The target is a toxin from Polaribacter.

Target sequence: MADYKLSIKAEFDLTVMYEFGISKFGLSQAQNYFISMHETFKVLSKNNDLGRDASEYINELKRFTYKSHTIFYLIRTEGILIIRVLSQRMDYEFNLTLD

Starting nanobody (numbered sequentially along the chain): QVQLQESGGGLVQPGGSLRLSCAASGRISDSWAFSWFRQAPGKEREFVAVAQRRGNLTFYADSVQGRFTVSRDDAKNTVYLQMNSLKPEDTAVYYCAIRKGFLFIIGEFYWGQGTQVTVSS

Modelled complex:
Amino acid sequence: MADYKLSIKAEFDLTVMYEFGISKFGLSQAQNYFISMHETFKVLSKNNDLGRDASEYINELKRFTYKSHTIFYLIRTEGILIIRVLSQRMDYEFNLTLD
Amino acid sequence: QVQLQESGGGLVQPGGSLRLSCAASGRISDSWAFSWFRQAPGKEREFVAVAQRRGNLTFYADSVQGRFTVSRDDAKNTVYLQMNSLKPEDTAVYYCAIRKGFLFIIGEFYWGQGTQVTVSS
Repeated sequence: MADYKLSIKAEFDLTVMYEFGISKFGLSQAQNYFISMHETFKVLSKNNDLGRDASEYINELKRFTYKSHTIFYLIRTEGILIIRVLSQRMDYEFNLTLD
Repeated sequence: QVQLQESGGGLVQPGGSLRLSCAASGRISDSWAFSWFRQAPGKEREFVAVAQRRGNLTFYADSVQGRFTVSRDDAKNTVYLQMNSLKPEDTAVYYCAIRKGFLFIIGEFYWGQGTQVTVSS
């Protein structure tokens, strides 16, 4: 059954997204965006090819833009692994090549 | 139940430094995140920084990046906010908060009572 998993860094990316969202947009909007991001992960886990190629950063990496964030993921046997969820203002090379 | 005790606030001149502490009582999972927020008079509470033990991860608001540093003493269940190069704009009540692990509880925070930081000549 297709599903998604989050890397440790992706979990933290969502924490940052949520907490920053509270200070910018308030609790209700931050919660709604957080929930919709998880629904987007579910869609991607069932439709792996929706993302564009991002292998310039990490081999076999895919990317999918949802509103102000880009989801970076790898396809796995049982679904997808979410590697990072980065704001579109972030430097992707810098953030994706730090291990 | 988790209780948070902030300390270390005070009056400081522009360019000075302060170190805030947030001690937590009770059991804390390594997947929980410690956060700092601040609220200036007449303004909304805003995000300052967040640290998570799992993965040793930190993130800072743009307005404090490079000036503020979060650190932890896991043996004491304490998180610190080192504030350098302080500006009058940093004047606020600083709140420590803990959010439970991402996968289990959404949006729940435990808040401290706050500590005042005043940056003025």

Nothing here was tested at the bench: the structures and all effects on binding are model predictions.

## Variant 1

Gln52→Met + Leu57→Lys + Phe104→Val + Ile106→Ser outperformed the starting design in silico and became the reference. In CDR2, Gln52 had rested on target Phe12, and the flexible, nonpolar Met52 also reached Glu11 and Thr15. Lys57 kept Phe12 but gave up the leucine's contacts with Ile8 and Lys9. In CDR3, Val104 grazed target Phe34, while Ser106 traded packing on that ring for a backbone hydrogen bond to Gln31. No single substitution can take the credit.

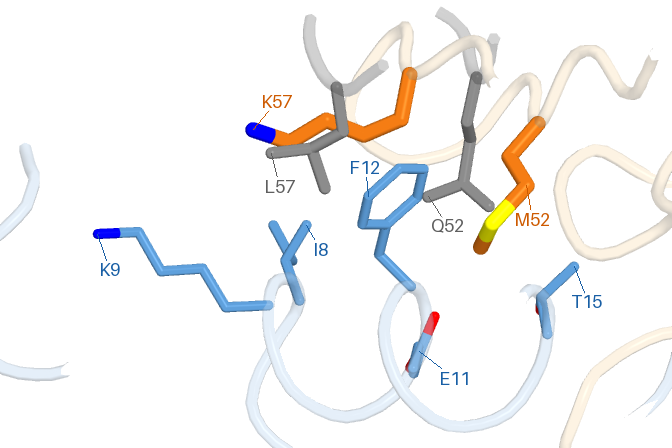
Gln52→Met and Leu57→Lys near target Ile8, Glu11, Phe12 and Thr15, with old side chains gray, new ones orange and target residues blue. Throughout, dashed lines are the polar contacts of just the one model drawn; a bond that most other predictions lack is treated as absent in the text.

## Variant 2

Val50→Leu + Phe102→Leu + Ser106→Arg + Gly107→Lys scored far below the reference. The model could not place it reliably. Val50 in CDR2 had lain against target Thr15 and Glu19, Phe102 in CDR3 against Leu6, Glu11, Leu14 and Phe34, and the backbones of residues 106 and 107 had bonded to Gln31 and Tyr18. Long cationic side chains may have crowded that close approach.

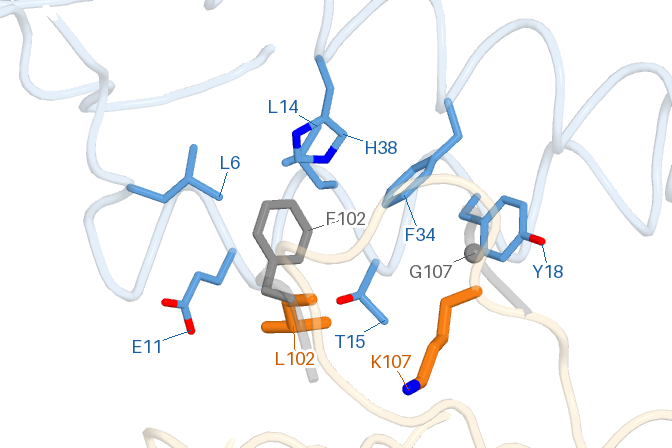
Phe102→Leu and Gly107→Lys with target Leu6, Leu14, Tyr18 and Phe34.

## Variant 3

Phe34→Tyr + Lys57→Leu + Val104→Phe + Ser106→Leu ranked much lower. Neither binder Tyr34 in CDR1 nor Phe104 held a stable contact, and Leu57 met target Phe12 just as lysine had. Leu106 leaned on target Ile35, but the backbone bonds to Gln31 and Tyr18 vanished, possibly costing more than the added hydrophobic contact returned.

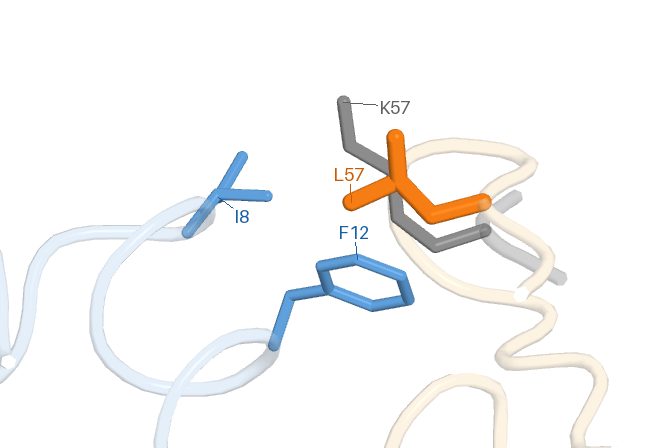
Lys57→Leu beside target Ile8 and Phe12.

## Variant 4

Phe102→Gly was more likely to bind, by the model, and was carried forward. The ring's packing on target Leu6, Glu11, Leu14 and Phe34 gave way to a backbone hydrogen bond with Glu11. Next door, binder Leu103 settled onto Tyr4 and Leu6 of the target's strand. Glycine probably let CDR3 adopt a better-fitting shape, worth more than the aromatic contacts.

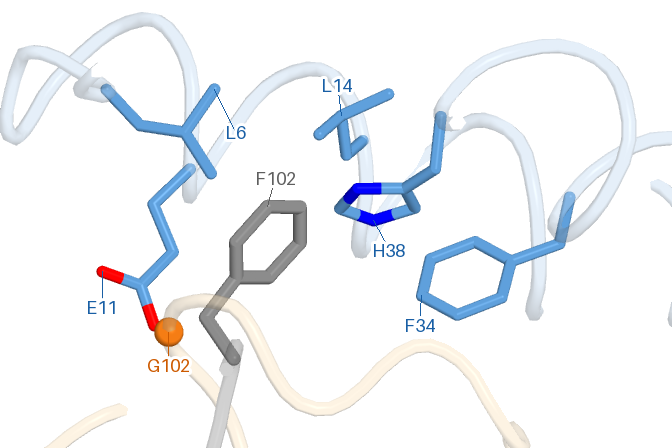
Phe102→Gly among target Leu6, Glu11, Leu14 and Phe34.

## Variant 5

Arg99→Met + Gly102→Leu + Ile105→Thr + Phe109→His, all in CDR3, underperformed badly in silico. No dependable complex emerged. Methionine could not reproduce Arg99's salt bridge to target Glu19, and leucine put bulk back at 102. More polar residues also replaced Ile105, which had touched target His38, and Phe109, which had covered Tyr18, Glu19, Ile22 and Leu27. Any of these could have mattered.

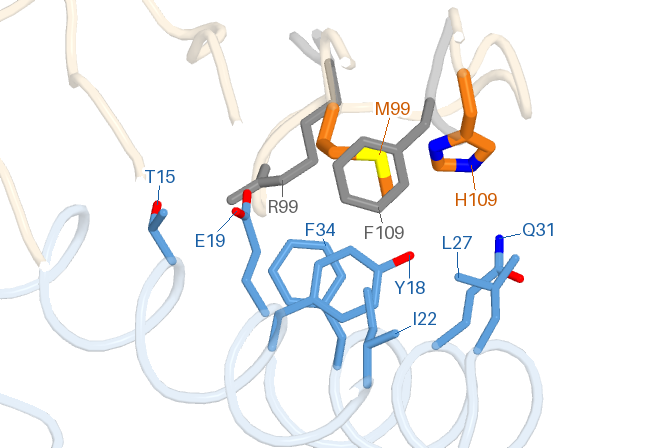
Arg99→Met and Phe109→His, overlaid on the reference pose, near target Tyr18, Glu19, Ile22 and Leu27.

## Variant 6

Thr58→Val ranked about level with the reference and was not kept. Both of these similarly shaped CDR2 residues only brushed target Phe12, so the hydroxyl appeared to matter little. Binder Val50 picked up contact with target Glu19, without evident benefit.

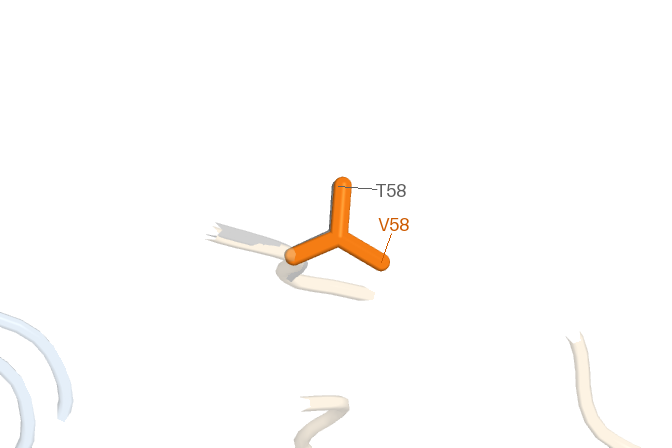
Thr58→Val, with no target residue close enough to be drawn.

## Variant 7

Gly102→Leu scored far below the reference. Leucine only skimmed target Glu11 and Thr15, the backbone bond to Glu11 was gone, and binder Leu103 left Tyr4 and Leu6. This undid the gains of variant 4 without restoring phenylalanine's packing, suggesting that the loop arrangement depended on glycine.

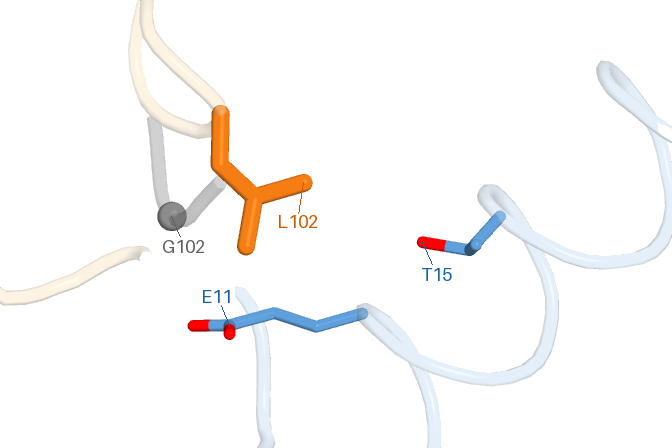
Gly102→Leu near target Glu11 and Thr15, with the reference binder overlaid on the new pose.

## Variant 8

Ala33→Val ranked higher and became the reference. This CDR1 alanine had made no lasting contact, whereas valine lightly touched target Thr15 and Glu19; binder Met52 meanwhile lost Thr15. Valine may have filled a small gap or steadied the neighboring loops, but such faint contacts do not fully explain the gain.

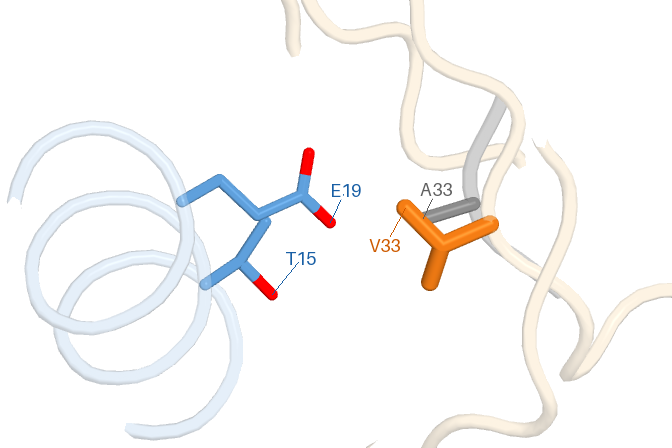
Ala33→Val next to target Thr15 and Glu19.

## Variant 9

Ser35→Glu + Gly55→Thr + Leu103→Phe + Gly107→Leu was much less likely to bind, by the model. Its placement was uncertain. Ser35 in CDR1 had hydrogen-bonded to target Glu19, so glutamate there plausibly set like charges against each other. The other substitutions added bulk at Gly55 in CDR2 near target Ile8, at Leu103 on the strand, and at Gly107 against Tyr18.

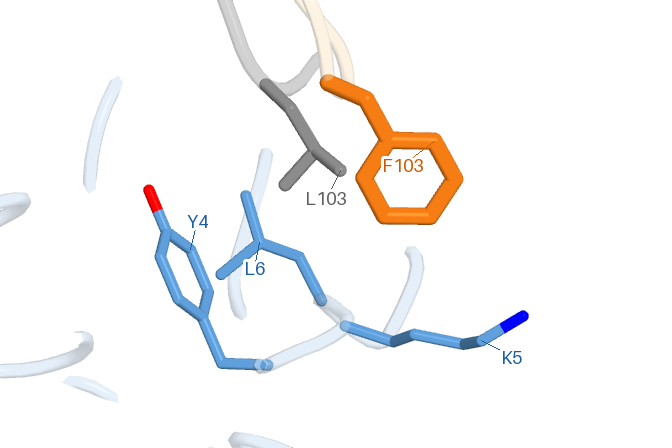
Leu103→Phe, overlaid on the reference pose, beside target Tyr4, Lys5 and Leu6.

## Variant 10

Arg99→Tyr underperformed by a wide margin in silico. The model found no convincing pose. Arginine had hydrogen-bonded to target Thr15, lain along Tyr18 and paired with Glu19. A rigid, neutral ring cannot do all of that, and the lost charge would also fit the result with methionine in variant 5.

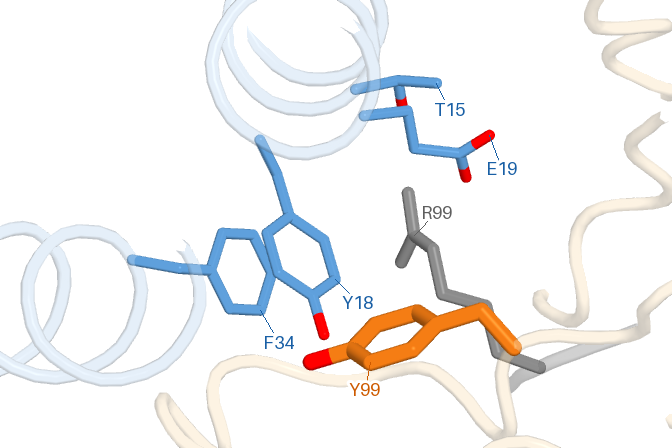
Arg99→Tyr, overlaid on the reference pose, with target Thr15, Tyr18 and Glu19.

## Variant 11

Gly101→Ser ranked far lower. The CDR3 glycine had just grazed target Glu11, while serine packed against it and formed a hydrogen bond. However, binder Gly102 switched its backbone bond from target Glu11 to His38, and Arg99 lost its bond to Thr15. Even a small side chain apparently displaced the loop, outweighing the new interaction.

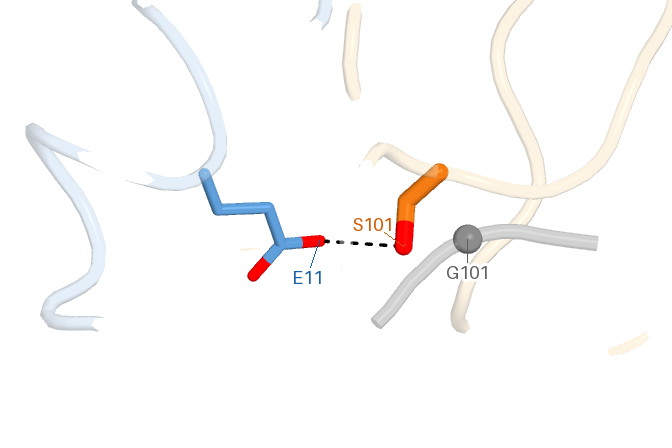
Gly101→Ser beside target Glu11.

## Variant 12

Arg54→Thr + Phe59→Trp + Gly107→Lys + Phe109→Leu scored well below the reference. In CDR2, Thr54 touched target Ile8 and Glu11 but forfeited arginine's salt bridge to Glu11, while Trp59 kept the contacts with Phe12 and Val16. Lys107 bonded through its backbone to target Gln31 instead of Tyr18 and leaned on Ile35. Leu109 retained only Leu27 from the phenylalanine's broad patch. The blame cannot be apportioned among them.

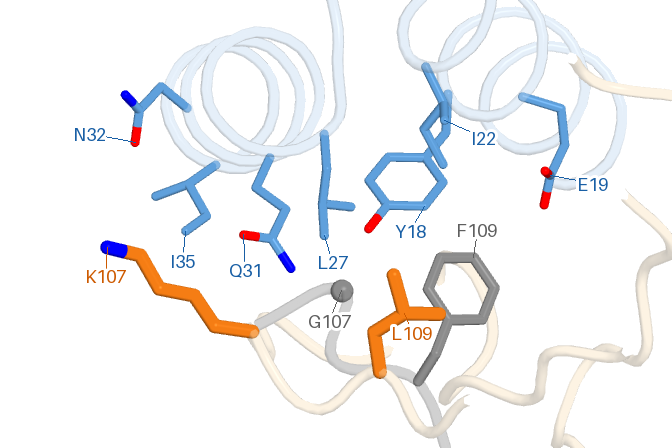
Phe109→Leu and Gly107→Lys with target Tyr18, Leu27, Gln31 and Ile35.

## Variant 13

Ser35→Val was far less likely to bind, by the model. No trustworthy pose remained. Valine is branched and has no hydroxyl to offer target Glu19, so it may have both crowded the carboxylate and left it short of a hydrogen-bond partner.

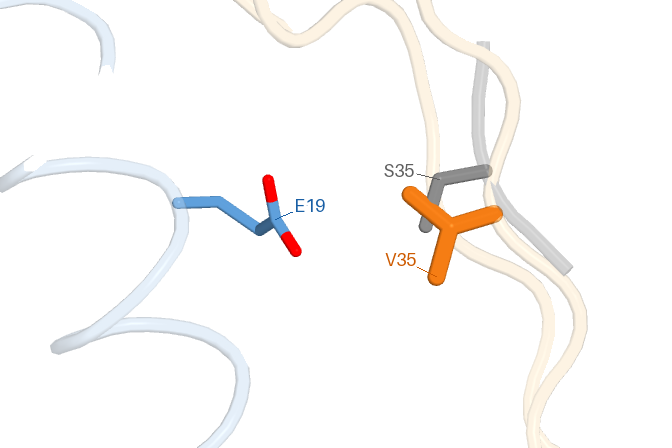
Ser35→Val facing target Glu19.

## Variant 14

Phe109→Asp fell far below the reference in the ranking. Aspartate touched and hydrogen-bonded to target Tyr18 but abandoned Glu19, Ile22 and Leu27. Binder Arg99 and Gly102 also lost their bonds to target Thr15 and Glu11. A small anion is presumably a poor cover for a largely hydrophobic patch bordered by a glutamate.

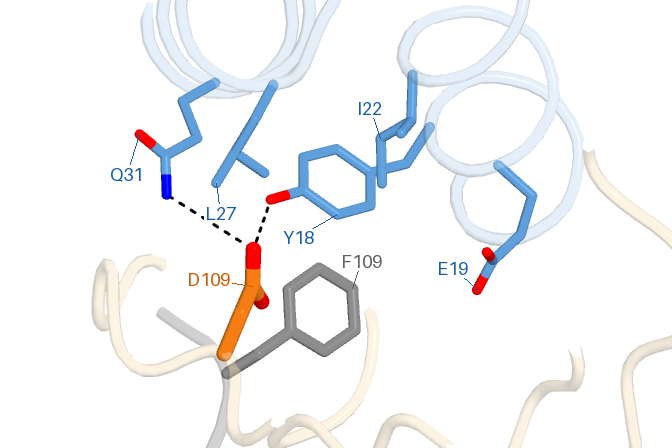
Phe109→Asp among target Tyr18, Glu19, Ile22 and Leu27.

## Variant 15

Thr58→Phe + Phe59→Leu + Gly101→Val + Gly107→Ser underperformed heavily in silico. It could not be docked with confidence. A ring was added at peripheral position 58 and removed at 59, where it had covered target Phe12 and Val16. Two CDR3 glycines also gained side chains, with valine at 101 a likely suspect given the serine result.

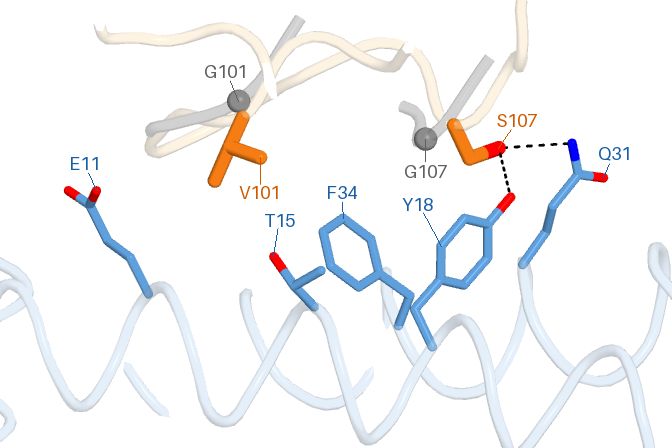
Gly107→Ser and Gly101→Val near target Glu11, Thr15, Tyr18 and Gln31.

## Variant 16

Gly101→Glu scored far lower than the reference. The model settled on no reliable pose. Charge repulsion from nearby target Glu11 is plausible, but neutral serine had also done poorly, so limited room or a need for glycine's flexibility is the broader explanation.

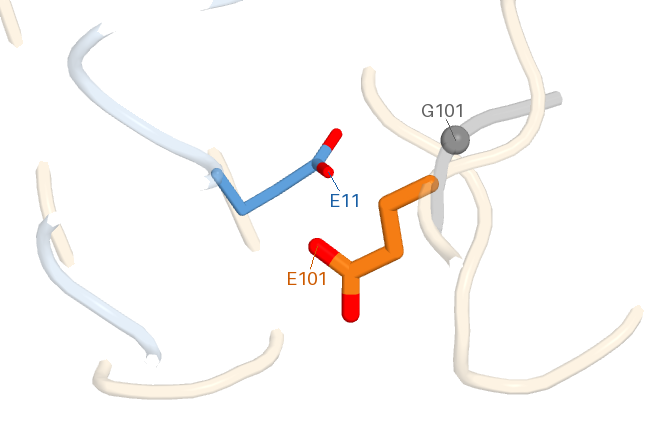
Gly101→Glu beside target Glu11.

## Variant 17

Val33→Gln + Ser35→His + Val104→Tyr + Glu108→Gln ranked much lower. Gln33 pressed on target Thr15 and Glu19, and His35 preserved a hydrogen bond to Glu19. Tyr104 and Gln108 lost their predecessors' faint contacts with target Phe34 and Gln31. The binder shifted: framework Phe47 slid from target Glu19 and Phe20 to Ile22 and Ser23, and framework Phe37 left Ile22. The larger CDR1 residues may have pushed it out of register.

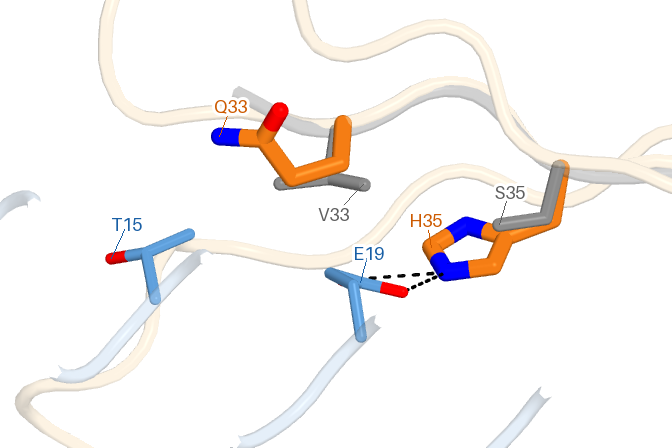
Val33→Gln and Ser35→His with target Thr15 and Glu19, the reference binder overlaid on the new pose.

## Variant 18

Lys57→Arg + Gly102→Tyr + Val104→Phe + Ser106→Ile was much less likely to bind, by the model. Its position on the target was unresolved. The change at 57, beside target Phe12, was conservative, but the others added bulk to CDR3, including both residues whose backbones had bonded to Glu11 and Gln31. Variant 7 makes losing Gly102 a plausible cause.

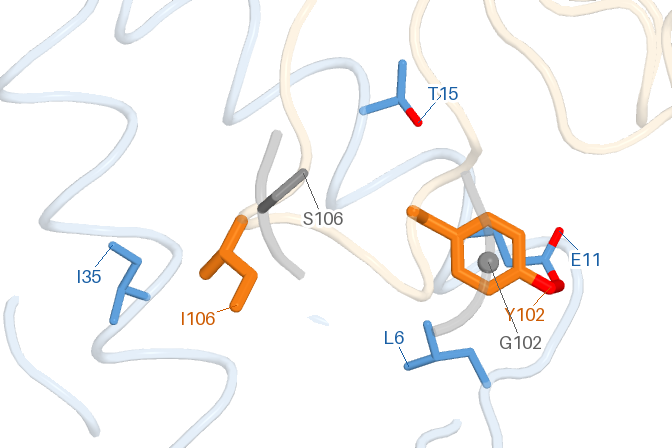
Gly102→Tyr and Ser106→Ile near target Leu6, Glu11, Thr15 and Ile35.

## Variant 19

Gly107→Asn scored far below the reference. Asparagine gave up the backbone bond to target Tyr18 for glancing contacts with Gln31 and Ile35. Binder Gly102 and Ser106 lost their backbone bonds too, and Leu103 left target Tyr4. The disruption ran along CDR3, suggesting that this glycine shaped the loop, consistent with the poor showing of every variant that replaced it.

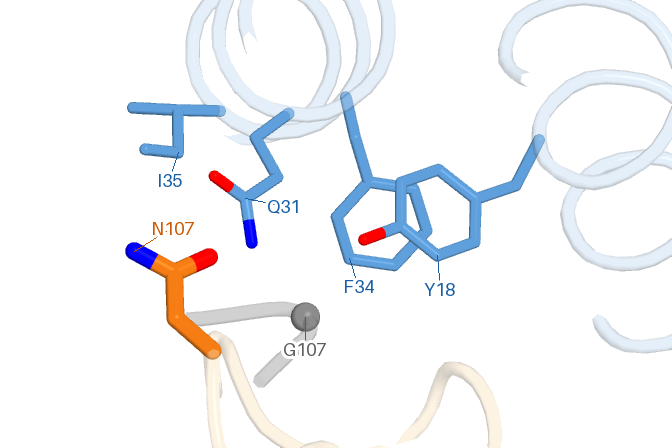
Gly107→Asn among target Tyr18, Gln31, Phe34 and Ile35.

## The resulting design

Variant 8 was the best overall, ranking far above the start with a confidently predicted interface. It carried Ala33→Val + Gln52→Met + Leu57→Lys + Phe102→Gly + Phe104→Val + Ile106→Ser.

Final sequence: QVQLQESGGGLVQPGGSLRLSCAASGRISDSWVFSWFRQAPGKEREFVAVAMRRGNKTFYADSVQGRFTVSRDDAKNTVYLQMNSLKPEDTAVYYCAIRKGGLVISGEFYWGQGTQVTVSS

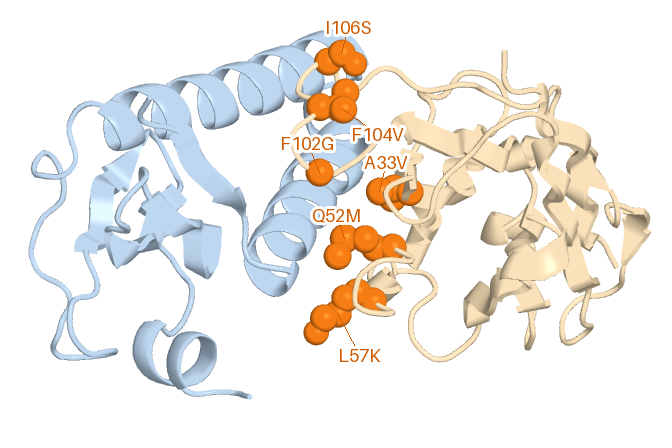
The whole final complex, with the target pale blue, the binder pale orange and side chains that differ from the start as orange spheres.

The predictions favored a binder anchored on the target helix bearing Glu11, Phe12, Thr15, Tyr18 and Glu19. Target Glu19 was best served by a cation at binder position 99 and a small hydrogen-bond donor at 35, with valine preferred over alanine nearby at 33. Aromatic Phe109 suited the target's Tyr18, Ile22 and Leu27 patch. Met52 and Phe59 covered target Phe12, Arg54 paired with Glu11, and framework Phe37 and Phe47 extended the packing, though none of these was tested alone.

In CDR3, the model preferred glycine at 101, 102 and 107, which appeared to let the backbone bond to target Glu11, Gln31 and Tyr18 and bring binder Leu103 onto the strand. The predictions argued against side chains at those glycines, acidic residues facing the target's glutamates, and new contacts gained at the cost of the loop's backbone hydrogen bonds.